# Antibody Fv design against 30S ribosomal protein S18

Target, 30S ribosomal protein S18: MIDNIISNSVLFNKTTNSLKNDKCPLEGVDINYKNPELLRKFISKGGRILPRRLTGVCAKNQRKLCEAVKIARILALLPFAQI

Starting Fv, numbered sequentially along each chain: VH: DVQLQESGPSLVKPSQTLSLTCSVTGDSVTKDAWSWIRKFPGNRLEYMGYVNFQGKTNYNPSLKSRISITRDTSKNQYYLDLNSVTTEDTATYYCANLLQYYWGQGTLVTVSA VL: DIVLTQSPATLSVTPGNSVSLSCRASQSIDKDLHWYQQKSHESPRLLIKYADRLLSGIPSRFSGSGSGTDFTLSINSVETEDFGMYFCQQWNSPPLTFGGGTKLEIK

Backbone model:
């Protein structure tokens, strides 16, 4: 969880890792539907995809995340969002 | 290098069960989701269903009472069983991984008395 | 079920000319639409995913556009190898559904 999958708090993926790095938490991460454990970290308990302001995910990777979650929902790997 | 190959009978009589096998090489049926699709005469495509890496299935509601998709992970194969067929089930049947865009070559199954 | 309506059913074109194929969804599917090509005696081949993202290895003369309910596949300067069936498929809501297809044939 700590290495290449970054929460909003701390980055630990390299010997040169810096706490002041503003990089997207999903930078360099393979964002795909096959890893629902990764995707779950970016969805709420109600199944809604967390907004970028809460996760720090960049716009580009947010789009990839949304697409991966949509595929995972179709394949019954993740729940659909509740209204 | 992923290949999907359909096998099974080319002729099935009405009211019988149509049973097909998809043999997968170059990837594992324990990963991903594995689908069956058919193409009717006249070129209409119908998504039939899948079995995913957790063994969970999802079927087109139009086929729900008649369809079963299963897998055998030791043989790296997955299967289609379609019960109580009629001549309207005559089609070319494809196995496919729709997420990685791999399709088998298709096998024509004719339902005829 | 989401119904995808493709038009025209048959499109005759002289090689070198450009064409556009239409797919209309019965409800909004955002950009969750894929385009397939199927030539005679071959399996379907994915050309475009998510309305406008061309797959690697597909000629750049193919392009896609649209969002919501109206989608278009465009082929700039049709080549003889492009003749065949074209299908749209939605990935928005189960069950996954395909359009009825457009046959692209030589004029």
């Amino acid at each position: 969880m700590i290495d290449n999958i970054i929460s909003n708090s701390v980055l630990f993926n390299k010997t040169t890792n810096s706490l002041k790095n503003d990089k997207c938490p999903l930078e360099g991460v393979d964002i795909n539907y096959k890893n629902p454990e990764l995707l779950r970290k970016f969805i709420s308990k109600g199944g809604r995809i967390l907004p970028r302001r809460l996760t720090g995910v960049c716009a580009k990777n947010q789009r990839k995340l949304c697409e991966a979650v949509k595929i995972a929902r179709i394949l019954a790997l993740l729940p659909f969002a509740q209204i | 290098d992923v290949q999907l190959q359909e096998s099974g009978p080319s002729l099935v009589k009405p009211s019988q069960t149509l049973s097909l096998t998809c043999s997968v090489t170059g990837d594992s049926v324990t990963k991903d989701a594995w689908s069956w699709i058919r193409k009717f005469p006249g070129n209409r495509l119908e998504y039939m269903g899948y079995v995913n890496f957790q063994g969970k299935t999802n079927y087109n509601p139009s086929l729900k009472s008649r369809i079963s998709i299963t897998r055998d992970t030791s043989k790296n194969q997955y299967y289609l069983d379609l019960n109580s067929v009629t001549t309207e089930d005559t089609a070319t049947y494809y196995c496919a991984n729709l997420l990685q865009y791999y399709w088998g070559q298709g096998t024509l199954v004719t339902v005829s008395a | 079920d989401i119904v995808l309506t493709q038009s025209p059913a048959t499109l005759s074109v002289t090689p070198g000319n450009s064409v556009s194929l239409s797919c209309r969804a019965s409800q909004s599917i955002d950009k969750d639409l894929h385009w397939y090509q199927q030539k005679s005696h071959e399996s379907p081949r994915l050309l475009i995913k998510y309305a406008d993202r061309l797959l690697s290895g597909i000629p750049s003369r193919f392009s896609g556009s649209g969002s919501g309910t109206d989608f278009t596949l465009s082929i700039n300067s049709v080549e003889t190898e492009d003749f065949g069936m074209y299908f749209c498929q939605q990935w928005n809501s189960p069950p996954l559904t395909f359009g009825g297809g457009t046959k692209l044939e030589i004029k």

All structures and binding outcomes below were computed rather than measured.

## Round 1: H:A33F and L:D32E

In the starting design, the first reference, heavy-chain H:A33 grazed target L75 and light-chain L:D32 formed a salt bridge with target K70 (unprefixed residues are the target's). With H:A33F and L:D32E, the design came out behind in the prediction. It could not be placed reliably on the target, so the contacts offered no explanation.

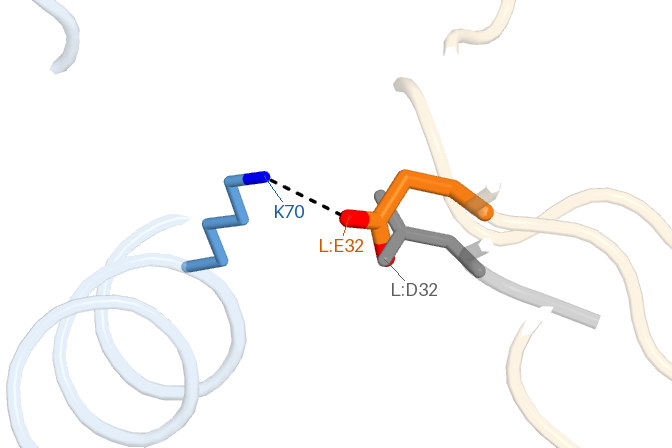
L:D32E beside target K70, with the old side chain gray, the new one orange and target residues blue. Dashes in these pictures mark polar contacts in a single prediction; some don't hold up in repeat predictions, and the text doesn't count them.

## Round 2: H:N52H

H:N52, in CDR-H2, hydrogen-bonded to the backbone of L75. The replacement H:N52H came out ahead in the prediction and became the reference. Histidine rested against L75 without that bond, suggesting that its ring offered the leucine a better surface than the amide had.

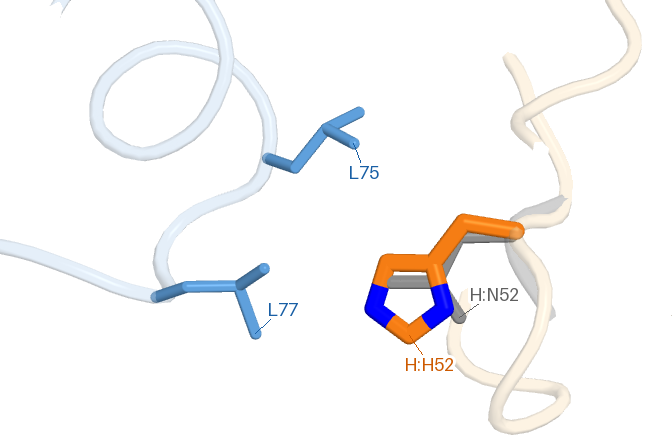
H:N52H near target L75 and L77, with the old binder laid onto the new pose.

## Round 3: H:L99V and L:N92V

H:L99, in CDR-H3, lay against Y33 and I71, while L:N92, in CDR-L3, brushed I74 and F80. Together, H:L99V and L:N92V came out ahead in the prediction, and both were kept.

The valines retained their predecessors' contacts. H:Y50 settled against I74, H:H52 gained a hydrogen bond to the L75 backbone, and L:S93 took over F80 from L:P94. Compact nonpolar side chains may have allowed a closer fit, though neither replacement could be credited alone.

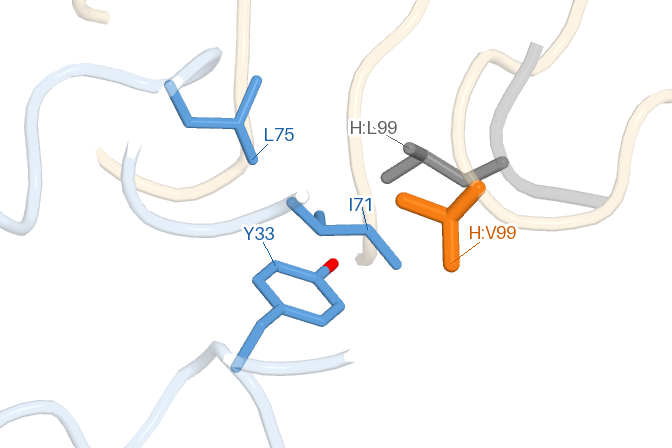
H:L99V with target Y33, I71 and L75.

## Round 4: H:D32L and H:H52Y

H:D32, in CDR-H1, hydrogen-bonded to Y33, and H:H52 both touched L75 and bonded to its backbone. Combining H:D32L with H:H52Y, the design came out far behind in the prediction. No dependable binding arrangement emerged. Leucine's side chain cannot hydrogen-bond and tyrosine needs more room than histidine, so either might have contributed.

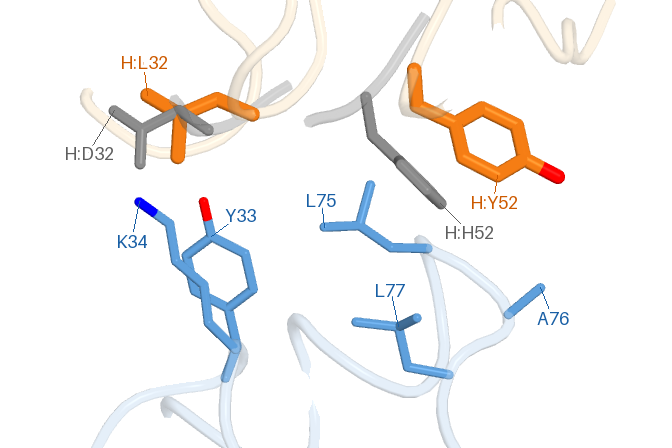
H:D32L and H:H52Y with target Y33, K34, L75, A76 and L77.

## Round 5: L:P94Y

L:P94, in CDR-L3, sat against I74 in the reference. In the prediction, L:P94Y came out behind. Tyrosine found no lasting partner, and both the H:H52 bond to L75 and the L:S93 contact with F80 disappeared. Proline's rigid ring probably helped hold the loop against the target.

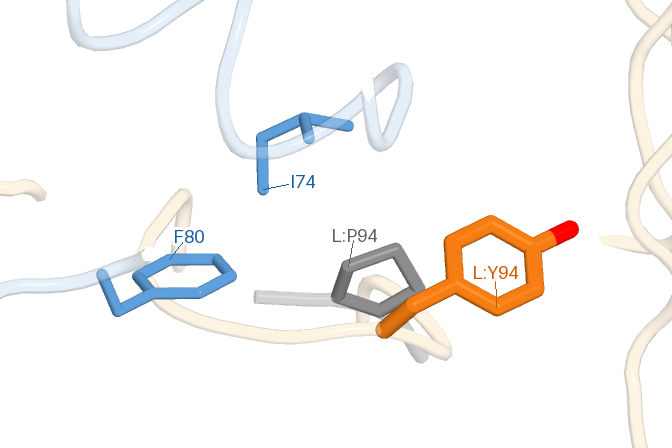
L:P94Y with target I74 and F80.

## Round 6: H:T30A and L:W91V

H:T30, in CDR-H1, had no consistent target contact, whereas L:W91, in CDR-L3, leaned on I74. The pair H:T30A and L:W91V came out ahead in the prediction, giving a new reference.

Alanine stayed off the target and valine only skimmed I74. However, H:K31 gained a backbone hydrogen bond with K34 and H:L98 met L75, while H:D32 lost its backbone bond with Y33 but kept the other. Removing the bulky indole may have let the heavy chain settle differently, although the two replacements were not separated.

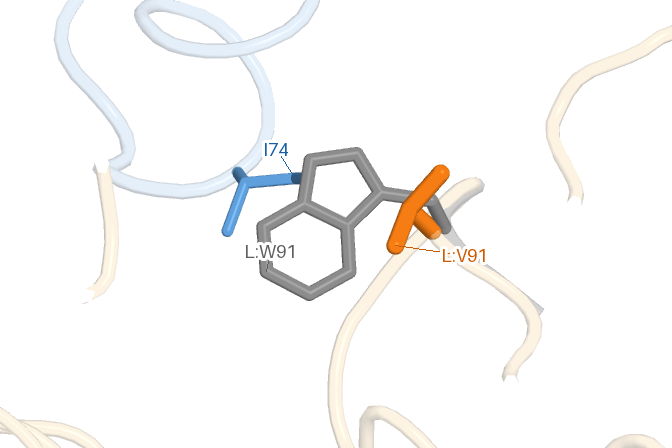
L:W91V beside target I74.

## Round 7: L:D32F

L:D32, in CDR-L1, lay along K70 and paired with its charge. L:D32F came out far behind the reference in the prediction. Phenylalanine still touched the lysine but could not form the salt bridge, implying that the charge mattered more than contact alone.

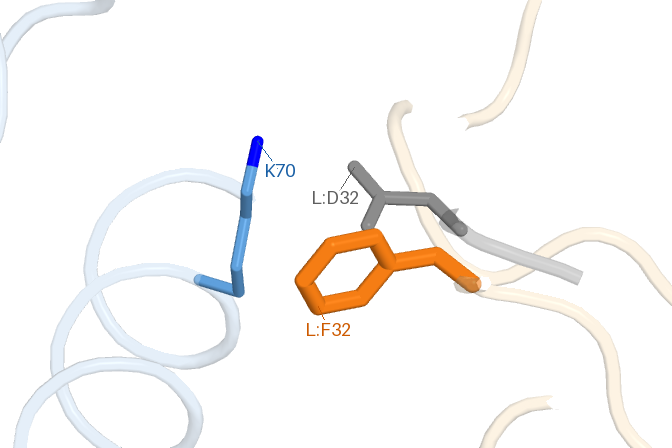
L:D32F beside target K70.

## Round 8: H:K31W and H:L98M

H:K31, in CDR-H1, made a backbone hydrogen bond with K34, and H:L98, in CDR-H3, rested on L75. With H:K31W and H:L98M, the variant came out behind in the prediction.

Tryptophan lay against K34 without the bond, and methionine only brushed I74 and L75. A new salt bridge from H:D32 to K34 apparently did not make up for the lost bond or the looser nonpolar fit.

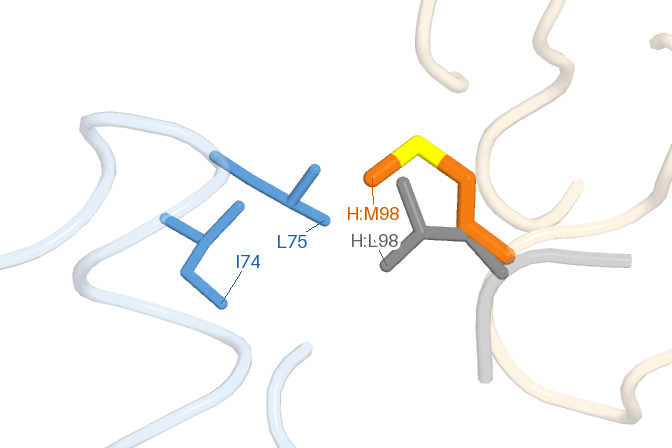
H:L98M with target I74 and L75.

## Round 9: L:L96F

L:L96, in CDR-L3, was nestled against I74. The prediction for L:L96F came out far behind. Phenylalanine still reached I74, but L:P94 no longer did. The larger ring may have crowded the loop, though this modest contact change did not fully explain the drop.

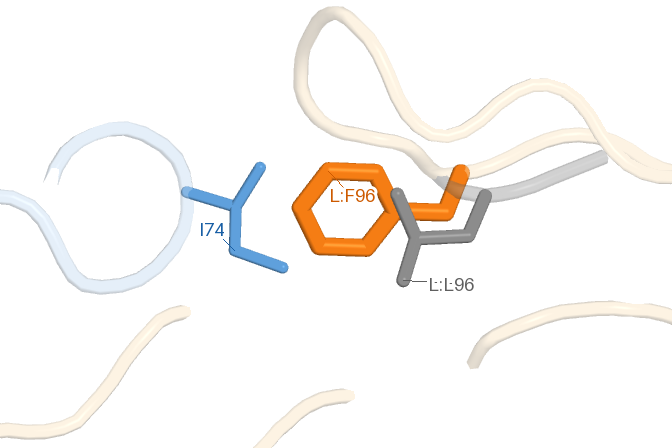
L:L96F beside target I74.

## Round 10: H:L98V and L:Y50R

H:L98 touched L75, and L:Y50, in CDR-L2, lay across E67 and K70. A design carrying H:L98V and L:Y50R came out behind in the prediction.

Valine contacted Y33 instead of L75. Arginine formed a salt bridge with E67 but also pressed its positive charge close to K70. Repulsion, the lost L75 contact or both could have outweighed the new ion pair.

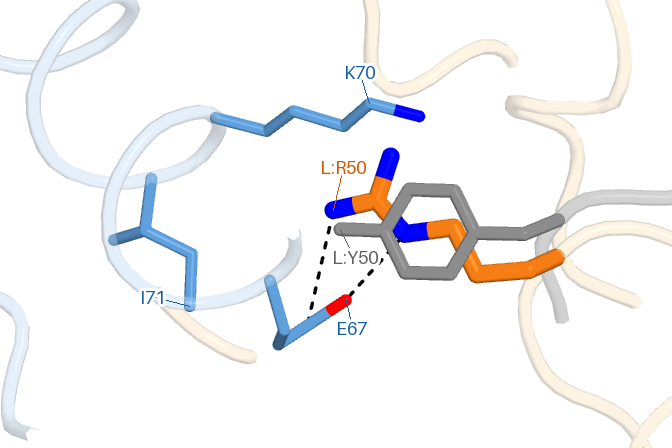
L:Y50R with target E67, K70 and I71.

## Round 11: H:L98D

H:L98 supplied a nonpolar contact with L75. Changed alone, as H:L98D, it came out far behind in the prediction.

Aspartate made no stable target contact. H:D32 regained its backbone bond with Y33, but H:K31 lost its bond with K34, H:Y50 its nonpolar contact with I74, and H:K56 its contact with A76. A charge was probably costly beside this hydrophobic patch.

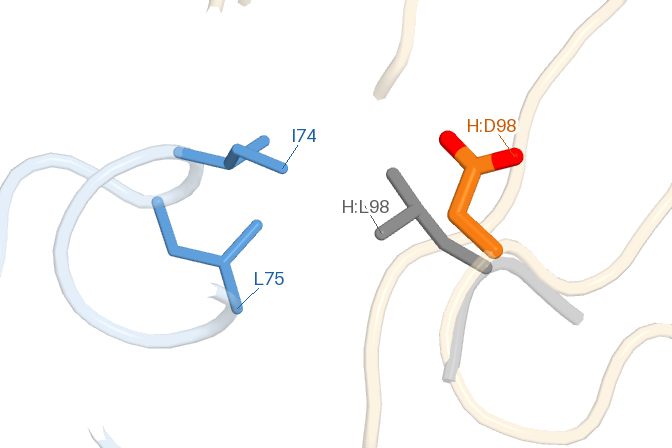
H:L98D with target I74 and L75.

## Round 12: L:V91F and L:P95H

Within CDR-L3, L:V91 skimmed I74 and L:P95 had no regular target partner. L:V91F with L:P95H came out behind in the prediction.

Phenylalanine engaged I71 and I74, while histidine stayed clear of the target. L:P94 shifted from I74 to F80, which L:S93 lost. Added bulk or the missing proline may have reshaped the loop.

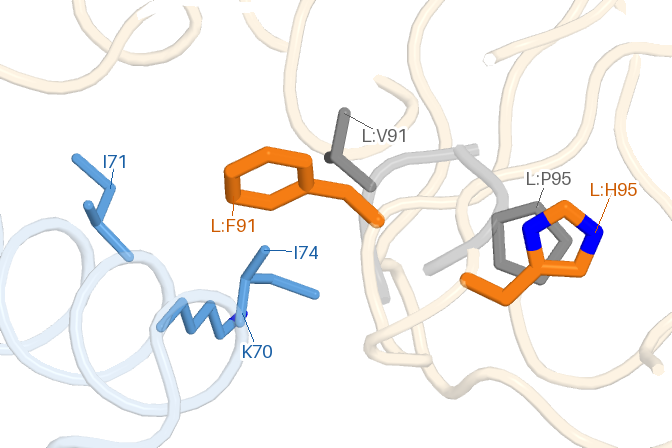
L:V91F and L:P95H with target K70, I71 and I74.

## Round 13: H:D32Y

H:D32 held a hydrogen bond to Y33. On its own, H:D32Y came out behind in the prediction. The new ring hardly reached Y33, H:H52 lost its bond to L75, H:K56 left A76 and H:V99 left Y33. Tyrosine seemingly could not reproduce the short aspartate's bonding geometry, and neighboring loops loosened.

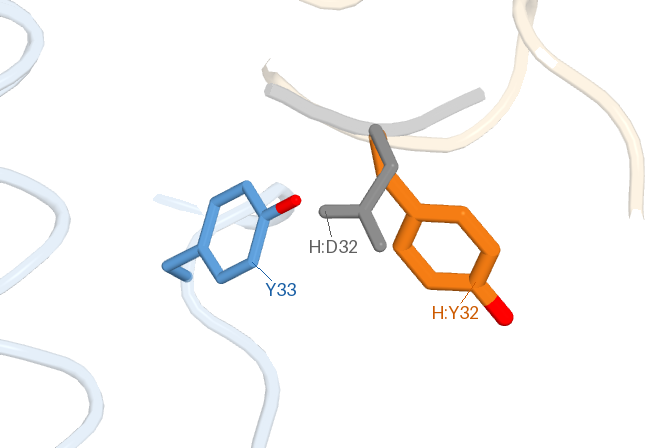
H:D32Y beside target Y33.

## Round 14: L:L96P

L:L96 bore on I74 in the reference. With L:L96P, the design came out far behind in the prediction.

Proline kept that contact, but CDR-H2 shifted. H:Y50 left I74 and bonded to the L75 backbone instead, while H:H52 lost its own bond there and touched L77. Since phenylalanine also fared poorly, leucine's particular shape probably mattered beyond simply reaching I74.

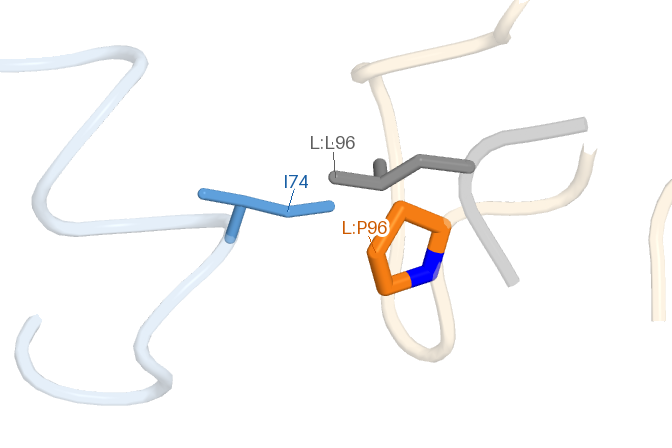
L:L96P beside target I74.

## Round 15: H:H52S and L:V91W

H:H52 touched L75 and bonded to its backbone, while L:V91 lightly met I74. Pairing H:H52S with L:V91W, which restored the original tryptophan, came out behind in the prediction.

Serine had no persistent target contact. Tryptophan reached I71 and I74, but nonpolar contacts from H:Y50 to I74, H:K56 to A76 and H:L98 to L75 vanished. Serine may have been too short, or the indole may have displaced the heavy chain.

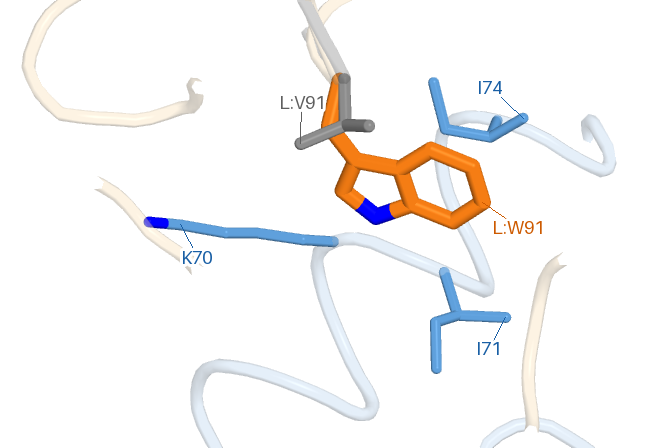
L:V91W with target K70, I71 and I74.

## Round 16: H:D32E and L:D32K

H:D32 hydrogen-bonded to Y33, and L:D32 formed the salt bridge with K70. In the prediction, H:D32E together with L:D32K came out far behind.

Glutamate kept the Y33 bond and added a salt bridge with K34, though H:H52 lost its bond to L75. Lysine touched K70 without an ion pair and approached the like-charged R73. Given round 7, the charge reversal was the likelier cause.

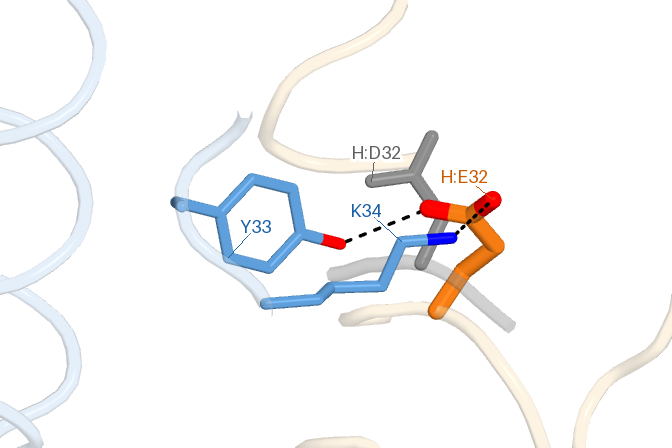
H:D32E with target Y33 and K34.

## The best design

The round 6 reference was the best overall, carrying H:T30A, H:N52H, H:L99V, L:W91V and L:N92V. It came out far ahead of the start in the prediction, with a confidently modelled interface.

Final Fv: VH: DVQLQESGPSLVKPSQTLSLTCSVTGDSVAKDAWSWIRKFPGNRLEYMGYVHFQGKTNYNPSLKSRISITRDTSKNQYYLDLNSVTTEDTATYYCANLVQYYWGQGTLVTVSA VL: DIVLTQSPATLSVTPGNSVSLSCRASQSIDKDLHWYQQKSHESPRLLIKYADRLLSGIPSRFSGSGSGTDFTLSINSVETEDFGMYFCQQVVSPPLTFGGGTKLEIK

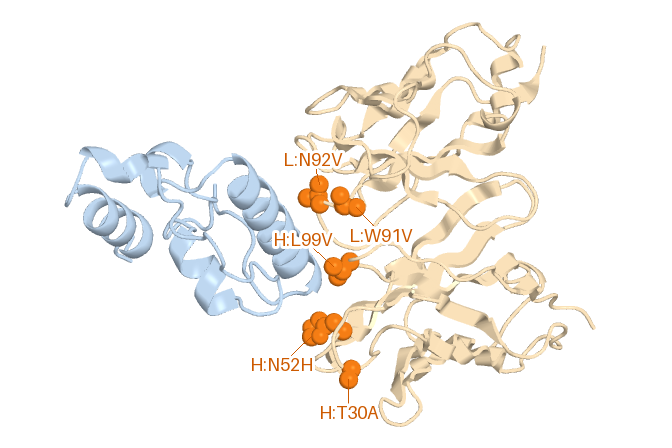
The whole final complex, with the target pale blue, the binder pale orange and side chains that differ from the start as orange spheres.

## What the predictions favored

The predictions favored moderately sized nonpolar side chains around the target's helical I71, I74 and L75: leucine at H:98 and L:96, valine at H:99 and proline at L:94. Valine at L:91 also featured in the best design, though it was never tested alone.

Hydrogen bonds bordered this patch. H:Y50 and H:H52 bonded to the I74 and L75 backbones while covering side chains there, and the short acid H:D32 bonded to Y33. On the charged side, the predictions favored aspartate at L:32 facing K70, while L:K49 and L:R53 paired with E67.

The changes to avoid were a charge at H:98, loss of the acid at L:32, phenylalanine or proline at L:96, and tyrosine at H:32 or L:94. Extra salt bridges or aromatic contacts did not improve predicted binding in the designs where they accompanied losses at these core contacts.